# Nanobody substitutions against an HTH domain protein

Target, an HTH domain protein from Natrialba magadii: MSHSMQATSPRTTPDGHSDDKLAADGDADKLLSILTDTDCRAILETITDTDDYLSASEVSDSCDVPLSTTYRKLDLLTDAAVLEERLRIRRSGQHVSEYTQKLDEISIAIEMDGGVAVELTQ

Starting nanobody (VHH): QVQLQESGGGLVQAGGSLRLSCAASGSDISGYYMGWYRQAPGKQRELVAVISKRVEYEADSVKGRFTISRDNAKNTVYLQMDSLRPEDTAVYYCNAEETSGNGERYWGQGTQVTVSS

The target site spans helical residues L67, S68, Y71, D75, T78 and D79, and strand residues E85, L87, I89, G93, Q94, H95, V96 and S97. All structures and binding effects here are computed, not measured.

Numbering runs sequentially along each chain, without an antibody scheme. Residues belong to the nanobody unless marked as the target's. Each mutant is made from, and compared with, the current lead, initially the starting sequence.

## Mutant 1

Q: Is V50→I predicted to enhance affinity, reduce it or be neutral?

A: Reduce it. V50 in CDR2 rests against target H95. Isoleucine adds just a methylene group, yet the mutant cannot be placed reliably on the target, suggesting little spare room.

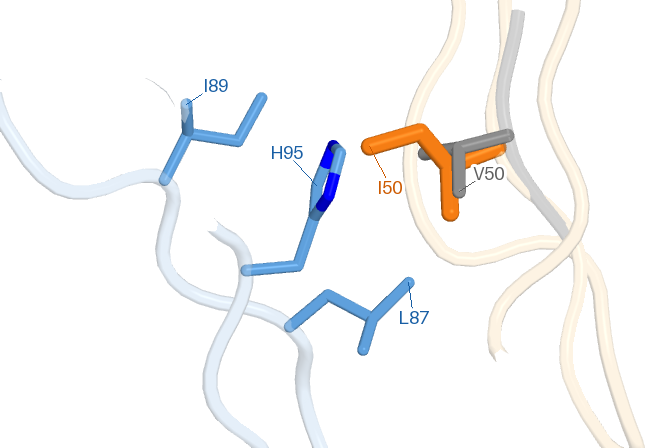
V50→I overlaid on the lead's pose near target L87, I89 and H95, with the old side chain gray, the new orange and target residues blue. Each close-up shows one of several predicted models, with close polar atoms joined by dashes; the description keeps to bonds found in a majority of the models.

## Mutant 2

Q: Is S52→F predicted to bind less well than the current lead?

A: Yes, weaker binding is predicted. The small S52 in CDR2 lies against target L87. Phenylalanine leaves the binding mode uncertain, perhaps because its ring is too bulky.

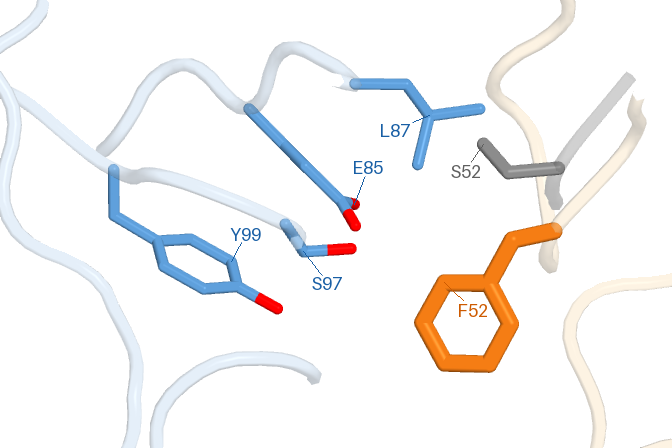
S52→F near target E85, L87, S97 and Y99.

## Mutant 3

Q: How would S52→T/R54→N/E97→K change the modelled interaction?

A: It would weaken it. R54 in CDR2 forms salt bridges with target D75, D79 and E85, while E97 in CDR3 hydrogen-bonds to target H95. The mutant removes the first charge, reverses the second and branches position 52. No dependable pose emerges, and the substitutions' effects cannot be separated.

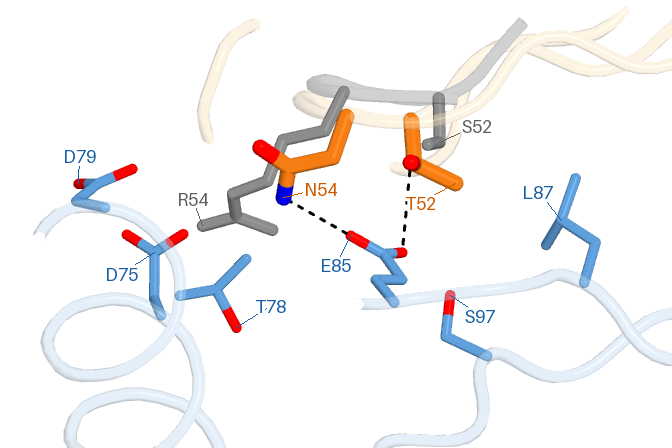
R54→N/S52→T near target D75, T78, D79, E85, L87 and S97.

## Mutant 4

Q: How does S100→N alter predicted recognition of the target?

A: Recognition is essentially unchanged. S100 in CDR3 leans on target Y71, which asparagine only grazes. A new hydrogen bond from framework Y37 to target H95 may compensate. The lead keeps serine.

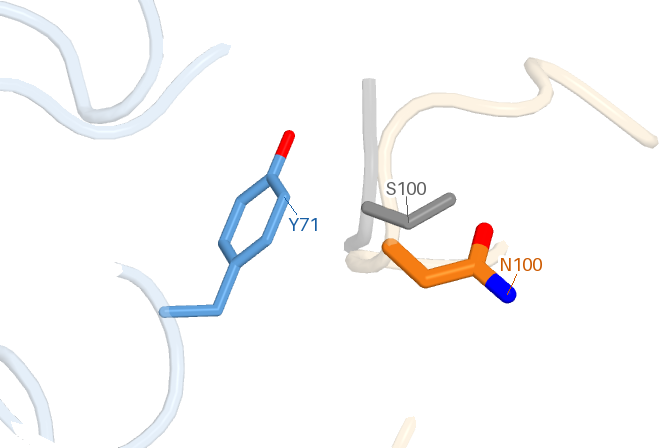
S100→N near target Y71.

## Mutant 5

Q: How should the predicted effect of S52→E/K53→E/S100→R on affinity be classified?

A: Affinity-reducing. K53 in CDR2 pairs with target D75 and D79. The mutant has no settled pose; its new glutamates may be repelled by this acidic patch, though R100 could also contribute.

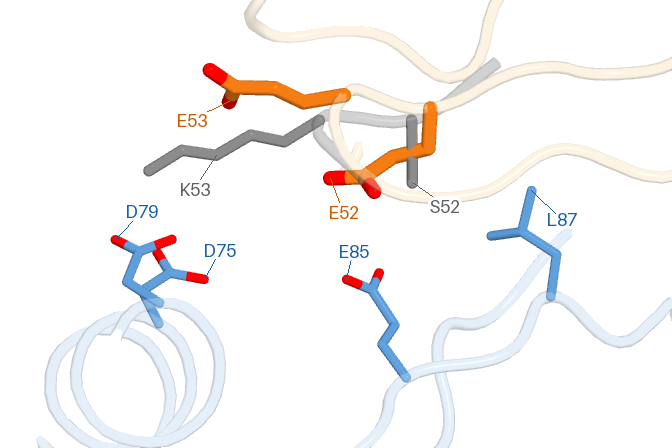
S52→E/K53→E near target D75, D79, E85 and L87.

## Mutant 6

Q: Is Y33→E expected to bind less well than the current lead?

A: Yes, weaker binding is expected. Y33 in CDR1 nestles against target L87, H95 and V96 and hydrogen-bonds to target S97. With glutamate the docking becomes uncertain, plausibly because a charge suits this partly nonpolar surface poorly.

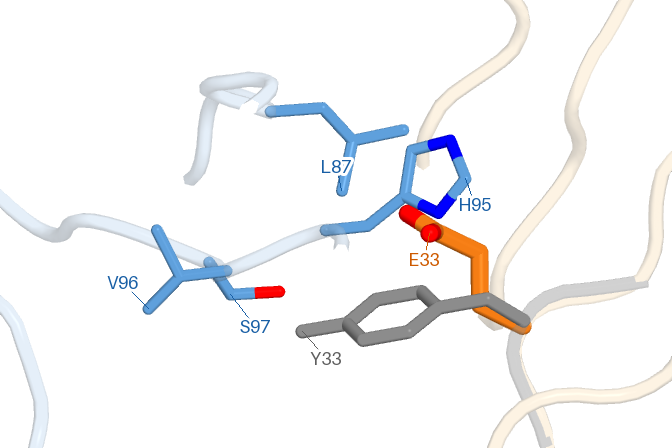
Y33→E overlaid near target L87, H95, V96 and S97.

## Mutant 7

Q: What would V50→N/S100→W/G101→W do to the predicted interaction?

A: It would weaken it. A polar amide replaces the valine against target H95, and bulky rings replace small CDR3 residues beside target Y71. Either lost nonpolar contact or crowding could explain why no clear pose forms.

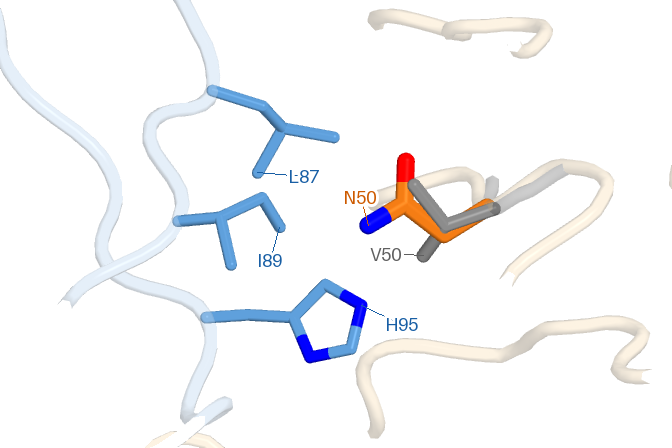
V50→N near target L87, I89 and H95.

## Mutant 8

Q: How does K53→H alter modelled recognition?

A: Recognition worsens. Histidine is shorter and mostly uncharged, so it is unlikely to preserve lysine's salt bridges with target D75 and D79. The mutant's placement is unresolved.

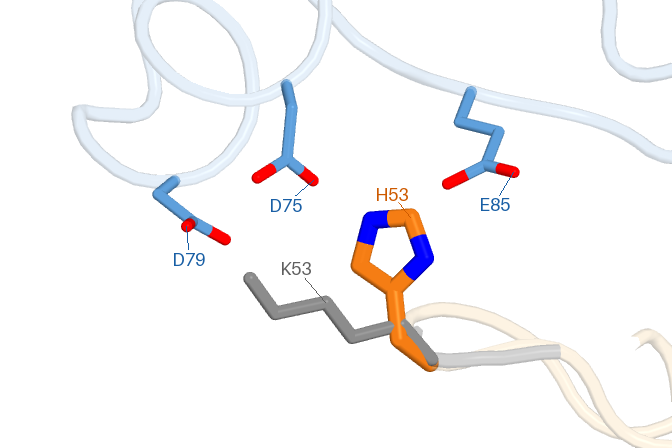
K53→H overlaid near target D75, D79 and E85.

## Mutant 9

Q: Is S52→V/E97→Y/S100→V computed to be affinity-enhancing, affinity-reducing or neutral?

A: Affinity-reducing. Polar residues beside target L87, H95 and Y71 become more hydrophobic, and no trustworthy pose results. Losing the carboxylate of E97 beside target H95 is one possible cause, untested alone.

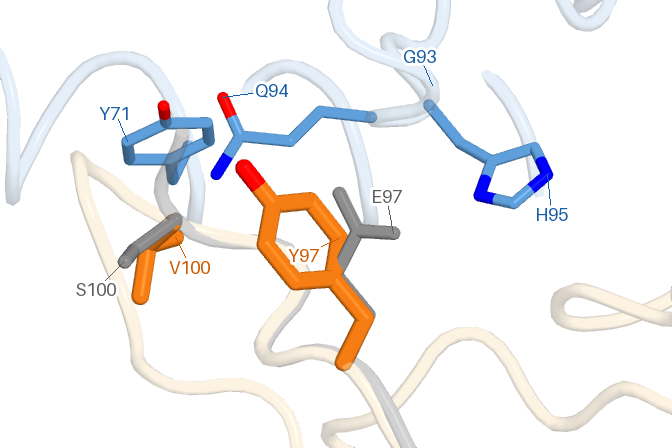
E97→Y/S100→V overlaid near target Y71, G93, Q94 and H95.

## Mutant 10

Q: Is Y33→S predicted to bind less well than the current lead?

A: No, comparable binding is predicted. The ring's contacts disappear, but S33 hydrogen-bonds to target H95. Nanobody N95 replaces E97 in bonding to that histidine's side chain, and Y37 reaches the backbone of target G93. This rearrangement may offset the missing ring. The lead keeps tyrosine.

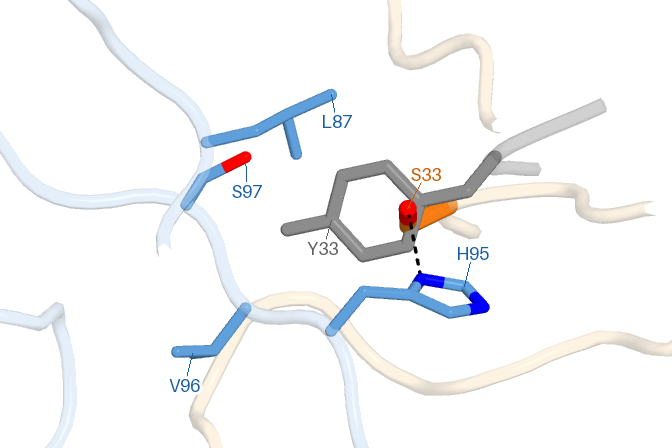
Y33→S near target L87, H95, V96 and S97.

## Mutant 11

Q: How would G103→N change the modelled interaction?

A: It likely wouldn't change its strength. G103 in CDR3 only brushes target Q94, whereas asparagine hydrogen-bonds to it. However, E97 loses its packing and backbone bond with target H95, and S100 its packing with target Y71. Gain and losses seem to cancel, and glycine stays.

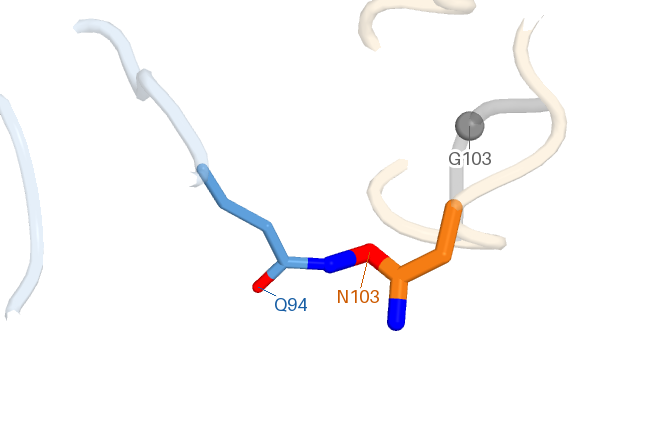
G103→N near target Q94.

## Mutant 12

Q: How does K53→N alter predicted recognition?

A: Recognition worsens. Neutral asparagine cannot form salt bridges with target D75 and D79, and the pose becomes uncertain. As with histidine, losing a positive charge here without replacing it appears costly.

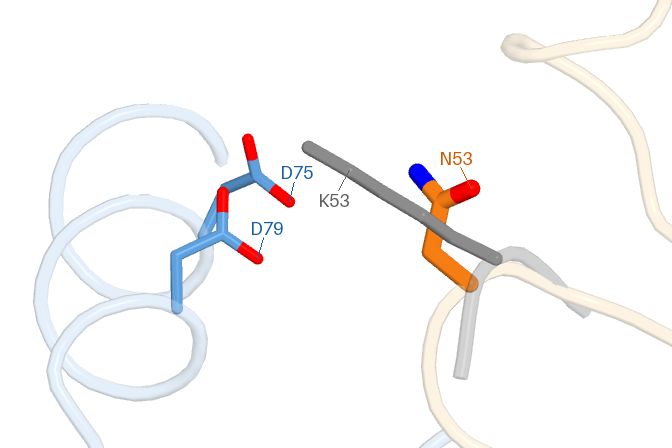
K53→N overlaid near target D75 and D79.

## Mutant 13

Q: How should the predicted effect of V50→E/R54→N/S100→Y on affinity be classified?

A: Affinity-reducing. The mutant puts a charge in the nonpolar position against target H95, removes arginine from the acidic patch and adds bulk beside target Y71. Any of these might explain the lack of a reliable pose.

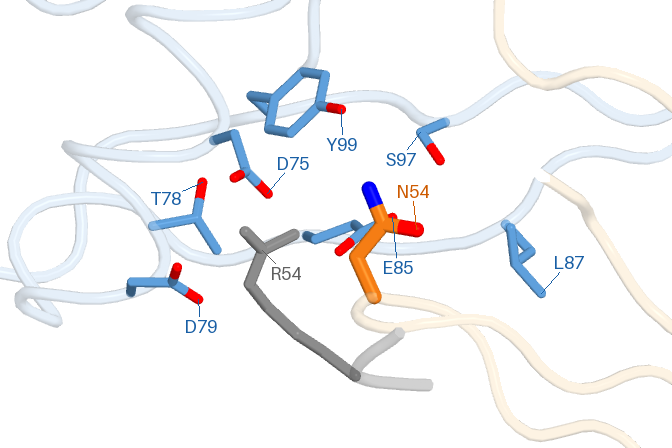
R54→N overlaid near target D75, T78, D79, E85, L87, S97 and Y99.

## Mutant 14

Q: Is R54→K expected to bind less well than the current lead?

A: Yes, weaker binding is expected. Besides its salt bridges, R54 lies along target D75 and T78 and hydrogen-bonds to the backbone of target D75. Lysine keeps the charge but yields no convincing pose, so arginine's reach and broad hydrogen-bonding tip probably matter too.

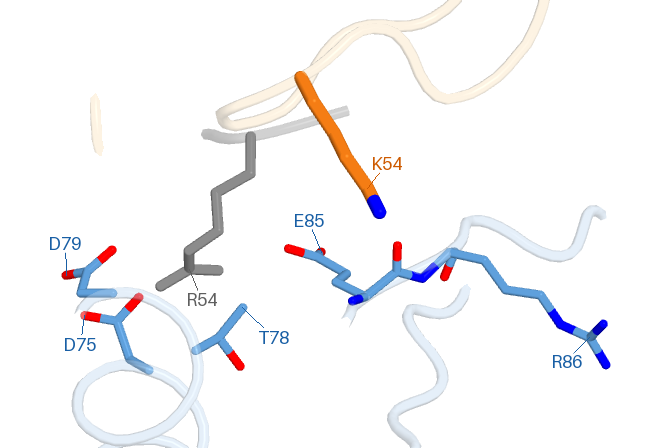
R54→K overlaid near target D75, T78, D79, E85 and R86.

## Mutant 15

Q: What would S52→D/R54→Q/S100→R do to the predicted interaction?

A: It would weaken it. CDR2 gains an acid and loses its arginine next to the target's carboxylates. That may be why the docking is unresolved; R100 does not make up for it and may itself fit poorly.

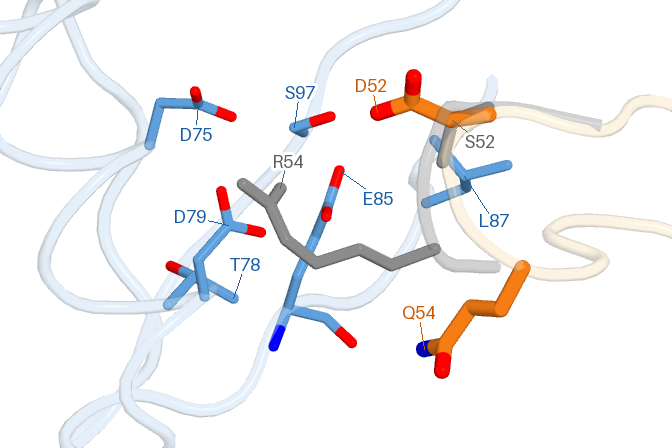
R54→Q/S52→D overlaid near target D75, T78, D79, E85, L87 and S97.

## Mutant 16

Q: How does K53→N/E56→T/T99→R alter modelled recognition?

A: Recognition improves greatly, and this mutant becomes the current lead. T99 in CDR3 scarcely reaches target Y71; R99 lies against it, hydrogen-bonds to it through its own backbone and forms a salt bridge with target D75. N53 rests on target D75 and hydrogen-bonds to target D79. Position 56 makes no steady contact before or after.

R54 gains packing with target D79 but loses its bond to the backbone of target D75. S52 leaves target L87, and Y33 loses its bond to the side chain of target S97.

Since K53→N alone fares worse, the gain depends on its companions. R99 plausibly takes over lysine's charge pairing, while removing E56 may ease repulsion from the acidic patch. Neither is tested alone.

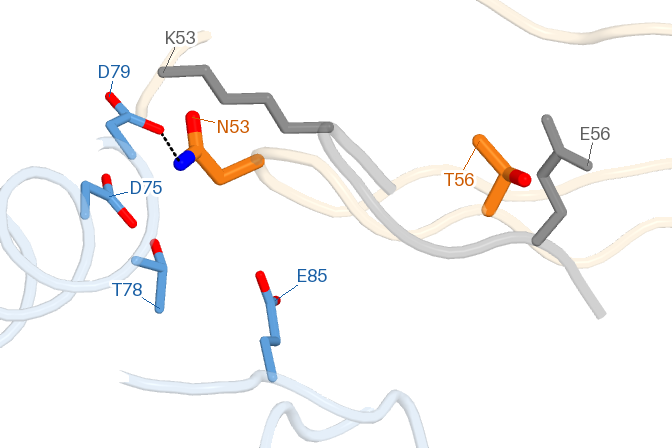
K53→N/E56→T near target D75, T78, D79 and E85.

## Mutant 17

Q: Is Y33→F predicted to enhance affinity, reduce it or be neutral?

A: Enhance it, and the substitution is carried forward. Phenylalanine keeps the ring against target L87, H95 and V96 but gives up the hydrogen bond to the backbone of target S97. The contacts alone do not explain the gain; perhaps the hydroxyl costs more to bury than that bond repays.

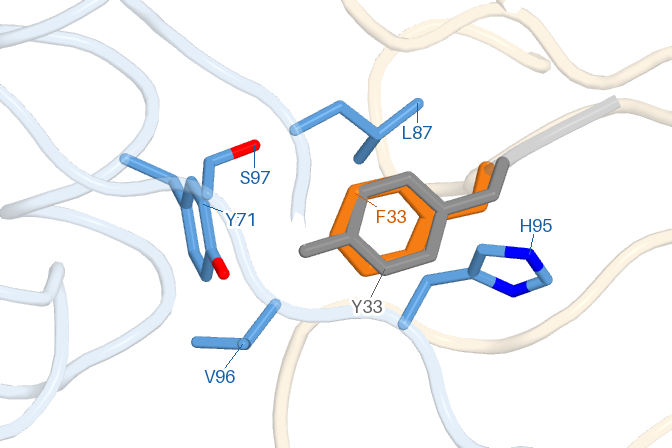
Y33→F near target Y71, L87, H95, V96 and S97.

## What the predictions favor

The best design carries Y33→F/K53→N/E56→T/T99→R. It is predicted to bind far better than the start, with moderate confidence in its interface.

Final sequence: QVQLQESGGGLVQAGGSLRLSCAASGSDISGYFMGWYRQAPGKQRELVAVISNRVTYEADSVKGRFTISRDNAKNTVYLQMDSLRPEDTAVYYCNAEERSGNGERYWGQGTQVTVSS

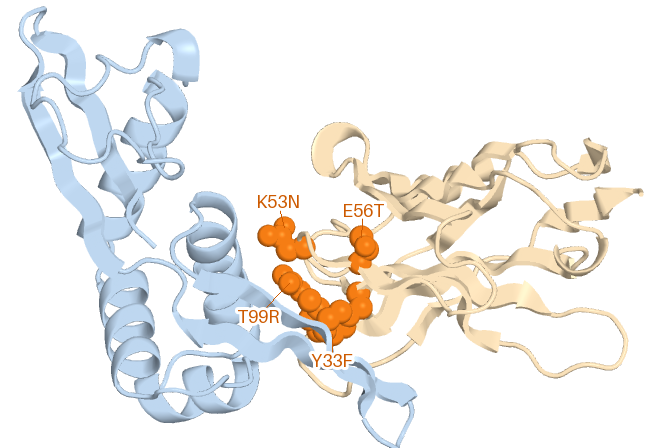
The final complex, with the target pale blue, the nanobody pale orange and side chains differing from the start as orange spheres.

On the target's strands, the predictions favor a nonpolar ring at position 33 against target L87, H95 and V96; serine is tolerated in the starting design, but glutamate is not. Compact V50 and hydrogen-bonding E97 also meet target H95. Small S52 hydrogen-bonds to target E85, with V55 alongside.

On the helical side, they favor well-placed positive charge: R54 pairs with target D79, and R99 with target D75 while covering target Y71. Neutral N53 suits this patch in the company of T56 and R99. S100 ends up against target L67.

The predictions argue against enlarging positions 50 or 52, replacing R54 even with lysine, or removing the charge at 53 without compensation. Added acids in CDR2 also look unfavorable, although that evidence comes only from combined substitutions.